# Nanobody variants against an Actinomycetes Fe-S oxidoreductase

An aspartate in a loop marks this site on an Fe-S oxidoreductase from Actinomycetes, offering a charged partner alongside a largely hydrophobic helical surface. All structures and outcomes here are computed predictions, with no binding measurements behind them.

Target sequence: MRSRTARTAEERALERLEDLYAELPTLSCLGLCEKSCHQHIDASALERRRLLAKGVDLDAPTPDGACPALSRTFGAGRCSVHAIRPTICRLWGVSAAMPCEHGCVPDGGRVSDAQAMRWMLTSYDIGGHADTSPDVRALLEQCLADEHASALLSRYLRGDRSITAQLRDRILQLRVGPPHPS

Starting nanobody: QVQLQESGGGLVQPGGSLRLSCAASGFIFFFSPMSWVRQAPGEGREWVSGIISVSGSTLYADSVKGRFTIARDNVKNTLYLLMDSLKSDDTAVYYCAKGEIPFGTTGREEIESWGQGTQVTVSS

The predicted pose of the binder on its target:
Amino acid sequence: MRSRTARTAEERALERLEDLYAELPTLSCLGLCEKSCHQHIDASALERRRLLAKGVDLDAPTPDGACPALSRTFGAGRCSVHAIRPTICRLWGVSAAMPCEHGCVPDGGRVSDAQAMRWMLTSYDIGGHADTSPDVRALLEQCLADEHASALLSRYLRGDRSITAQLRDRILQLRVGPPHPS
Amino acid sequence: QVQLQESGGGLVQPGGSLRLSCAASGFIFFFSPMSWVRQAPGEGREWVSGIISVSGSTLYADSVKGRFTIARDNVKNTLYLLMDSLKSDDTAVYYCAKGEIPFGTTGREEIESWGQGTQVTVSS
């Protein structure tokens, strides 16, 4: 019989993940967002293991490229694991860059795209990820902290490609840092 | 404008190895999902492998899983495909492809831009 006084590292991470989910804005999501599921869904390693334990392999190819958890029973798609869905799936409708196709928004209104992205990064910190460039996290945090870059990033995330060069140039400036004062 | 240039293809014997490279410019590399797609003679295009934009998580078609490795270098804006244990079935033109959406997609269904391709030939 397993001791109830000791928790594994994974059990502690699952508790932190549930605390993150409880922090997210509340909206009534019925798992009816079929359009957002017609793509591969990214998740932390912990979230992937959690879904795999329920028979959903997010990395499994599907014939139409839709999320493997998208279940169709009489034409309408539903998420087969909605109660344990990953962080990104909980952000649809929460920010302007990730609108719910059914128009759902949190009772307190949408949050900024920057805050939604910070919650995604927190989920990766809790659950792990396979990023081959640890500098990506640091650069993204700099972009979120810089008012100009954050505004351009928000437009980019919402599909505005006219500012791609401006955003790229600002990102390069952030990588180099301020000019050397000497 | 997006520019993608593949290189590193060639002729190799079965069981051999190759490393493909894709030099990328004109977009924000680490925010874009990237993929390798191949086309054998007389066949349609087949998605081979992808890397997710922010997390860096990798995905592979079953036909190459365990033999191919996708990687990226966000400093050099270069995508790689390391191909080991090559088979005659791997003979194709290999394309580097850029997806549309940051976060959570590999671009395997919504490919925005393509390179010109590099030929890989595995002679039996």

At the start, the binder's CDR2 meets that aspartate, Asp42. CDR1 lies against the target's helices, and CDR3 reaches both helices and loop. Each step alters the running best and is compared with it.

## The helical face and the Asp42 loop

Step 1, F30Y+T105D, lowers predicted affinity. Beforehand, CDR1's Phe30 rests against the target's Val136, Leu139 and Ile171, and CDR3's Thr105 against its Gln39. The variant cannot be placed reliably. A hydroxyl may suit the hydrophobic patch poorly, but the new aspartate could equally be responsible.

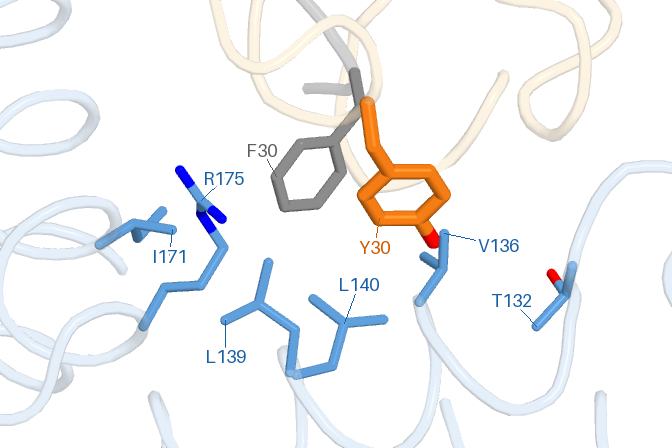
F30Y near target Val136, Leu139 and Ile171, with the old side chain gray, the new one orange and target residues blue. Here and below, any dashes link polar atoms that lie close in one sampled model; the text goes by what most predictions agree on, which may be fewer bonds.

Step 2, I28R+E109Y, is inferior by the score. CDR1's Ile28 sits among the target's Tyr156, Thr164, Leu167 and Arg168, whereas CDR3's Glu109 only grazes its Asp64 and Gly65. The new pose is uncertain, although placing a positive charge near Arg168 is a plausible cost.

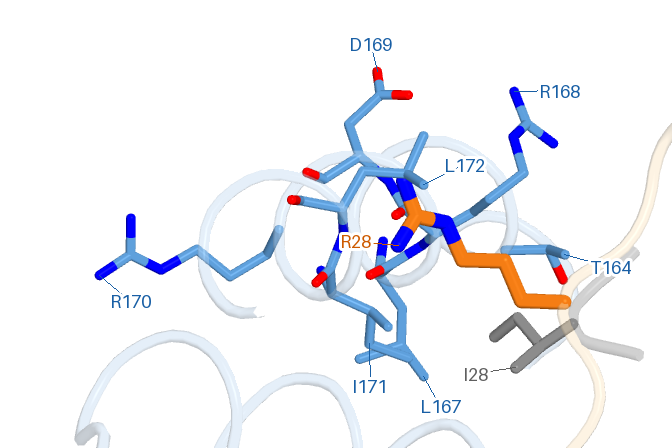
I28R, overlaid on the earlier pose, near target Thr164, Leu167 and Arg168.

In step 3, S57N+L59I gives a poorer predicted binder. In CDR2, Ser57 lightly touches the target's Asp42, Arg48 and Ala130, while Leu59 leans on its His40 and Asp59. With no dependable pose for the variant, contacts cannot explain the loss.

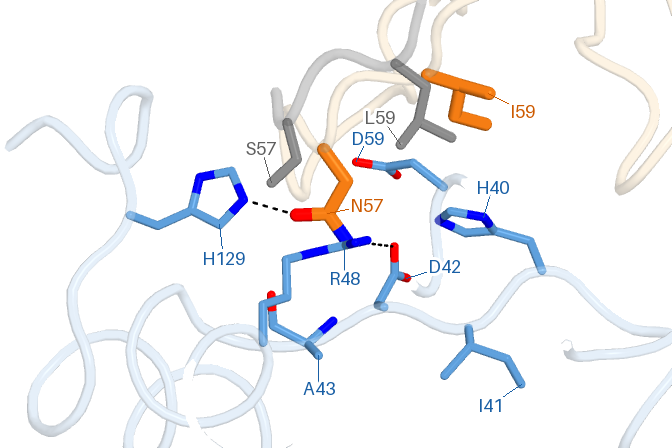
S57N+L59I near target His40, Asp42, Arg48 and Asp59.

Step 4, I52Y+E100Y, is predicted to bind more weakly. It replaces CDR2's Ile52, which contacts the target's His40 and Asp42, and CDR3's Glu100, whose backbone hydrogen-bonds to target Arg161. The added rings may crowd the interface, but no trustworthy pose confirms this. The starting design remains the running best.

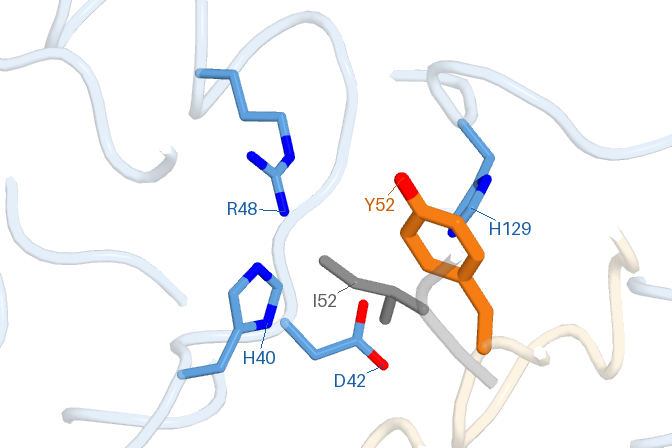
I52Y near target His40, Asp42 and Arg48.

## CDR2 beside target Tyr124, and the CDR3 edge

With S55Y+I101R in step 5, predicted affinity rises. CDR2's Ser55 hydrogen-bonds to the target's Asp42 and touches its Tyr124. Tyr55 instead lies against target Leu121, Tyr124 and His129 and hydrogen-bonds to Asp125. In CDR3, Arg101 brushes the target's Gln39, as isoleucine does, and also its Trp92. The ring's broader packing may help, but neither swap is tested alone. Both are carried forward.

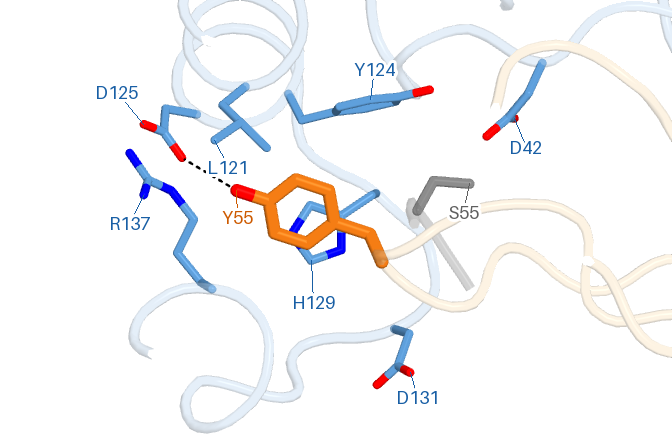
S55Y near target Leu121, Tyr124, Asp125 and His129.

Step 6, S53Y+G56R, is predicted to be harmful. CDR2's Ser53 hydrogen-bonds to the target's Asp42, and Gly56 skims its Asp131. Large side chains may not fit here, though the variant's placement is too uncertain to tell.

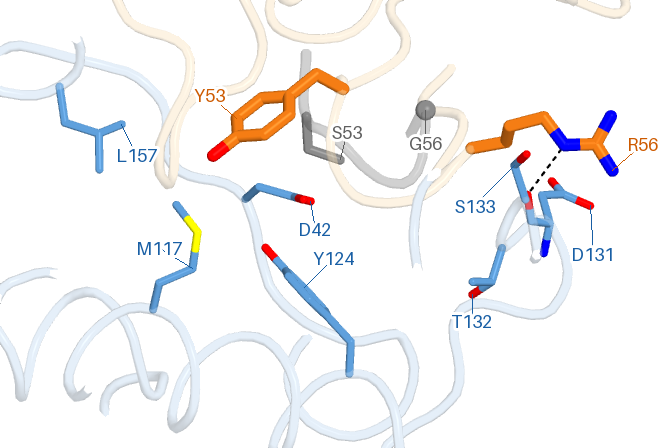
S53Y+G56R near target Asp42, Tyr124 and Asp131.

Y55W, in step 7, leaves predicted affinity about the same. Tryptophan keeps the target's Leu121 and Tyr124, reaches its Met117, Met120 and Leu140, and makes a backbone hydrogen bond to His129. The bond to target Asp125 disappears, perhaps offsetting the added hydrophobic contact. Tyrosine stays.

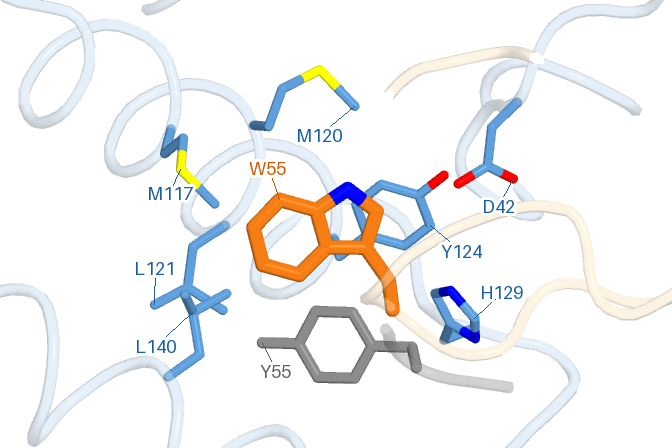
Y55W near target Met117, Met120, Tyr124 and Leu140.

Step 8, E100P, is predicted to be harmless but brings no gain. The binder's Glu100 now only grazes target Arg161, and proline makes no lasting contact. The pose shifts: binder Tyr55 trades target Leu121 for Leu140, while binder Ile52 and Val54 leave Asp42 and Leu140, respectively. The glutamate appears dispensable, but the swap is not kept.

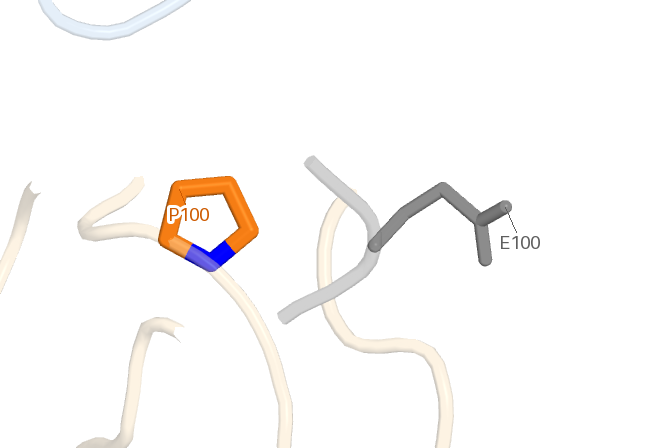
E100P, with the old binder overlaid on the new pose and no target residue near enough to draw.

## CDR1 beside target Tyr156

In step 9, F31L yields a far better predicted binder. CDR1's Phe31 touches the target's Met117, Leu140, Leu153, Tyr156 and Leu157, whereas Leu31 keeps only Leu153 and Tyr156. The contacts alone do not explain the gain; a smaller hydrophobic side chain may sit against these helices with less strain. Leu31 joins the running best.

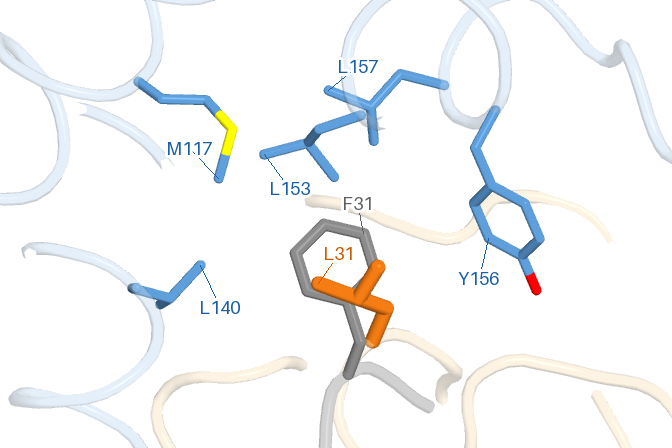
F31L near target Leu140, Leu153, Tyr156 and Leu157.

Predicted affinity under S32E+Y55V, step 10, falls. CDR1's Ser32 scarcely reaches target Tyr156, while Glu32 packs against it, hydrogen-bonds to it and forms a salt bridge with target Arg161. Binder Val55 keeps the target's Tyr124 and His129 but loses Leu121. The pose also shifts, separating binder Ile52 from Asp42 and binder Arg101 from Trp92. The new polar contacts apparently fail to repay the combined changes.

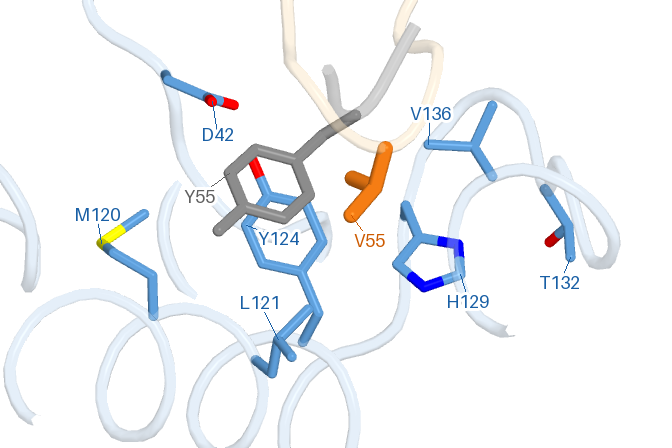
Y55V near target Leu121, Tyr124 and His129.

## CDR2 and CDR3 along the target loops

Step 11, Y55L+R101I, is inferior by the score. Of the tyrosine's target partners, Leu55 retains only Tyr124. Binder Ile101 also loses the contact that arginine by now makes with target Trp92. Either loss could matter.

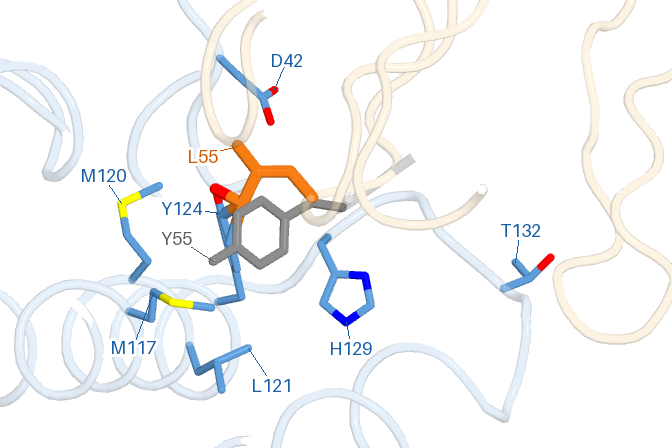
Y55L near target Leu121, Tyr124 and His129.

Step 12, Y55G, is about level by the score. The ring's packing vanishes, but Gly55 forms a backbone-to-backbone hydrogen bond with target Ala130. Binder Val54 picks up the target's Tyr124, and binder Ser57 bonds to its Arg48. The loop seems able to compensate, so lost ring contacts alone need not explain the valine and leucine results. The running best keeps Tyr55.

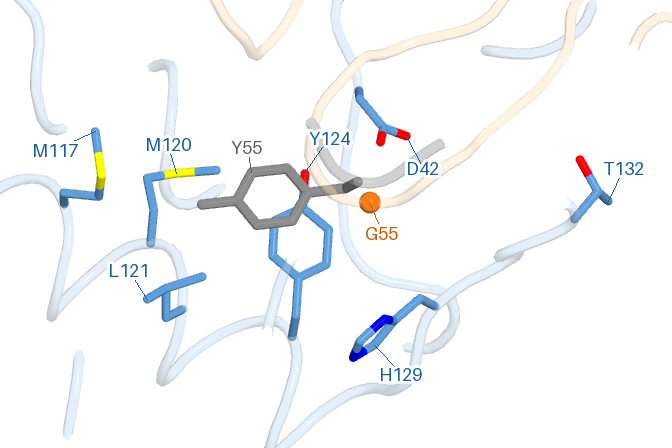
Y55G near target Leu121, Tyr124 and His129.

Step 13, I52G+R108K, is predicted to bind more tightly. Gly52 gives up most of isoleucine's contact with target Asp42, while the backbones of binder Ser53 and Val54 gain hydrogen bonds to that aspartate. Val54 also reaches target Met120, and binder Tyr55 leaves His129. In CDR3, Lys108 lies against the target's Pro61 and Gly65, replacing arginine's hydrogen bond to His40. Removing bulk may let CDR2 close around the carboxylate, although the lysine's share cannot be separated. Both swaps are carried forward.

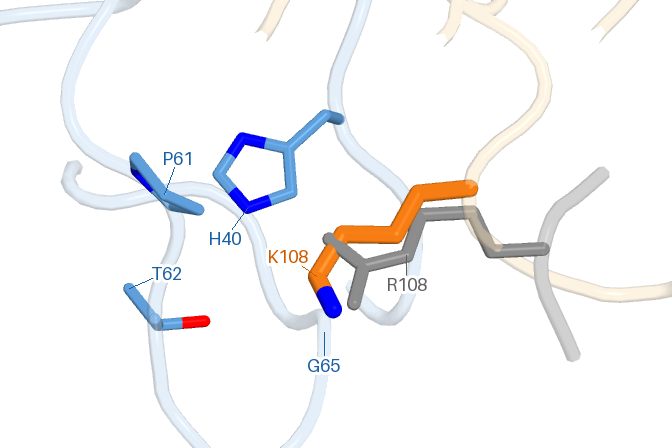
R108K near target His40, Pro61 and Gly65.

With Y55N+T58Q in step 14, predicted affinity falls sharply. In the running best, Tyr55 now nestles against the target's Asp42, Ala43, Ser44, Met120 and Tyr124 and hydrogen-bonds to its Ser123. Asn55 bonds to Asp42 and the Ala43 backbone and still touches Tyr124, but loses Met120 and Ser123. Binder Gln58 lacks threonine's faint contact with target Arg48 and Asp59. Binder Ser53 and Val54 also lose their backbone bonds to Asp42, suggesting a wider disturbance of CDR2.

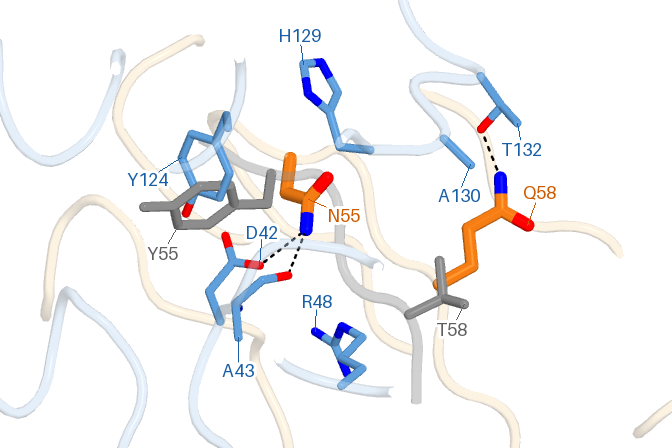
Y55N+T58Q near target Asp42, Ala43, Arg48 and Tyr124.

Step 15, Y55F+T58S, produces a poorer predicted binder. Phe55 lies against the target's Met120, Leu121, Tyr124 and His129, with no bond to Ser123. Binder Ser58 gains a backbone bond to target Asp131, but those from binder Ser53 and Val54 to Asp42 disappear. The tyrosine hydroxyl may help seat the loop, though the second swap clouds that inference.

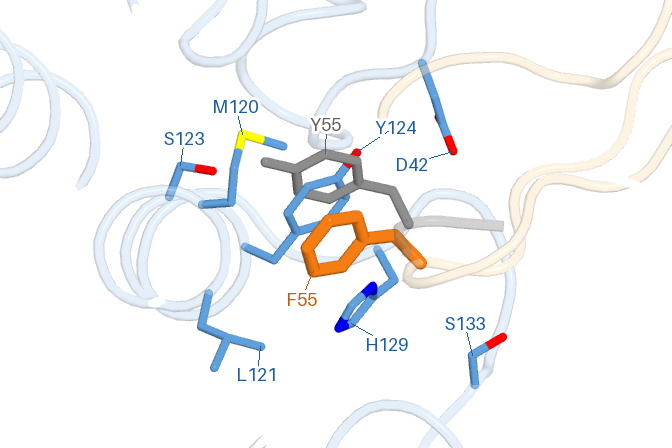
Y55F near target Met120, Ser123, Tyr124 and His129.

Step 16, I51L+Y55R, is predicted to bind far more weakly. Arg55 rests on the target's Tyr124 and His129 and bonds through its backbone to Thr132, which binder Ile51 grazes and Leu51 does not. Despite its charge, arginine forms no salt bridge with Asp42, and binder Ser53 and Val54 again release that residue. CDR2 appears to lose its fit.

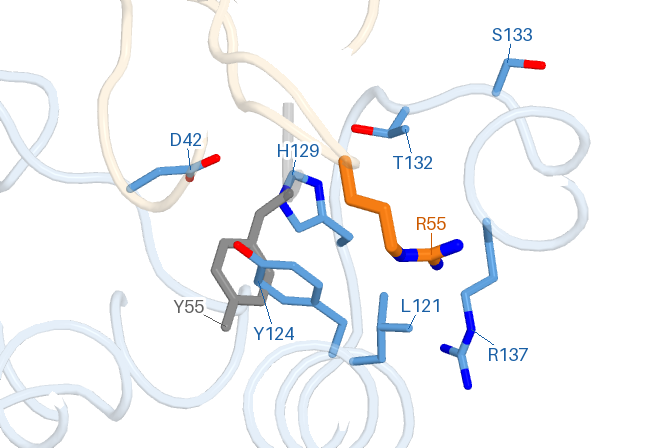
Y55R near target Asp42, Tyr124, His129 and Thr132.

## The patch around target Leu139

In step 17, F30E is far inferior by the score. The binder's Phe30 sits among the target's Val136, Leu139, Leu140 and Ile171, and the glutamate variant has no reliable pose. A carboxylate would probably shed water here without finding a polar partner in return.

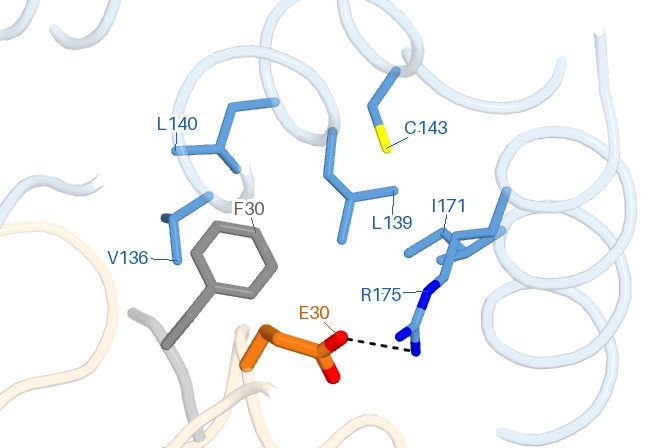
F30E near target Val136, Leu139, Leu140 and Ile171.

## The whole interface

The best design overall comes from step 13: QVQLQESGGGLVQPGGSLRLSCAASGFIFFLSPMSWVRQAPGEGREWVSGIGSVYGSTLYADSVKGRFTIARDNVKNTLYLLMDSLKSDDTAVYYCAKGERPFGTTGKEEIESWGQGTQVTVSS

It carries F31L+I52G+S55Y+I101R+R108K and is a far better predicted binder than the start, with a confidently modelled interface.

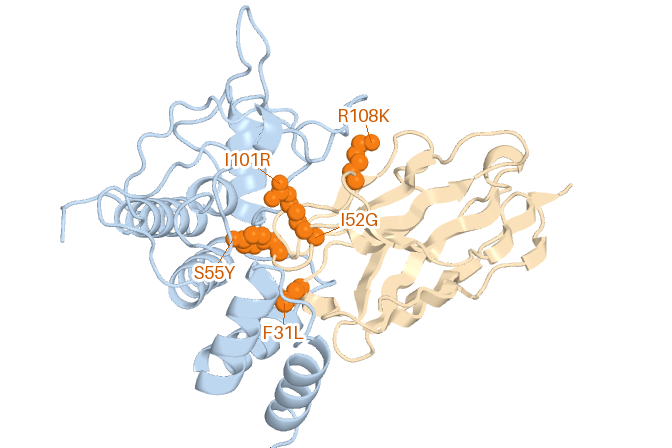
The final complex, with the target pale blue, the binder pale orange and side chains that differ from the start as orange spheres.

The predictions favor a hydrophobic CDR1 against the target's helices: Ile28 beside target Leu167, Phe30 in the patch around target Leu139, and leucine rather than phenylalanine at position 31. In CDR3, Pro102 and Phe103, neither of them varied, extend this packing around target Leu157. Arg101 and Lys108 lie along the target's loops, though each enters only with another swap.

In CDR2, the favored design has glycine at position 52 and surrounds target Asp42 with backbone hydrogen bonds from binder residues 53 to 57. In that arrangement, tyrosine appears best suited to position 55, combining ring packing with a hydrogen bond to target Ser123.

The predictions argue against a negative charge at binder position 30 and, less directly, against charge at 28, added bulk at 52, 53 or 56, and swaps that draw CDR2 away from Asp42. They appear to reward a well-seated loop more than extra side-chain contact alone.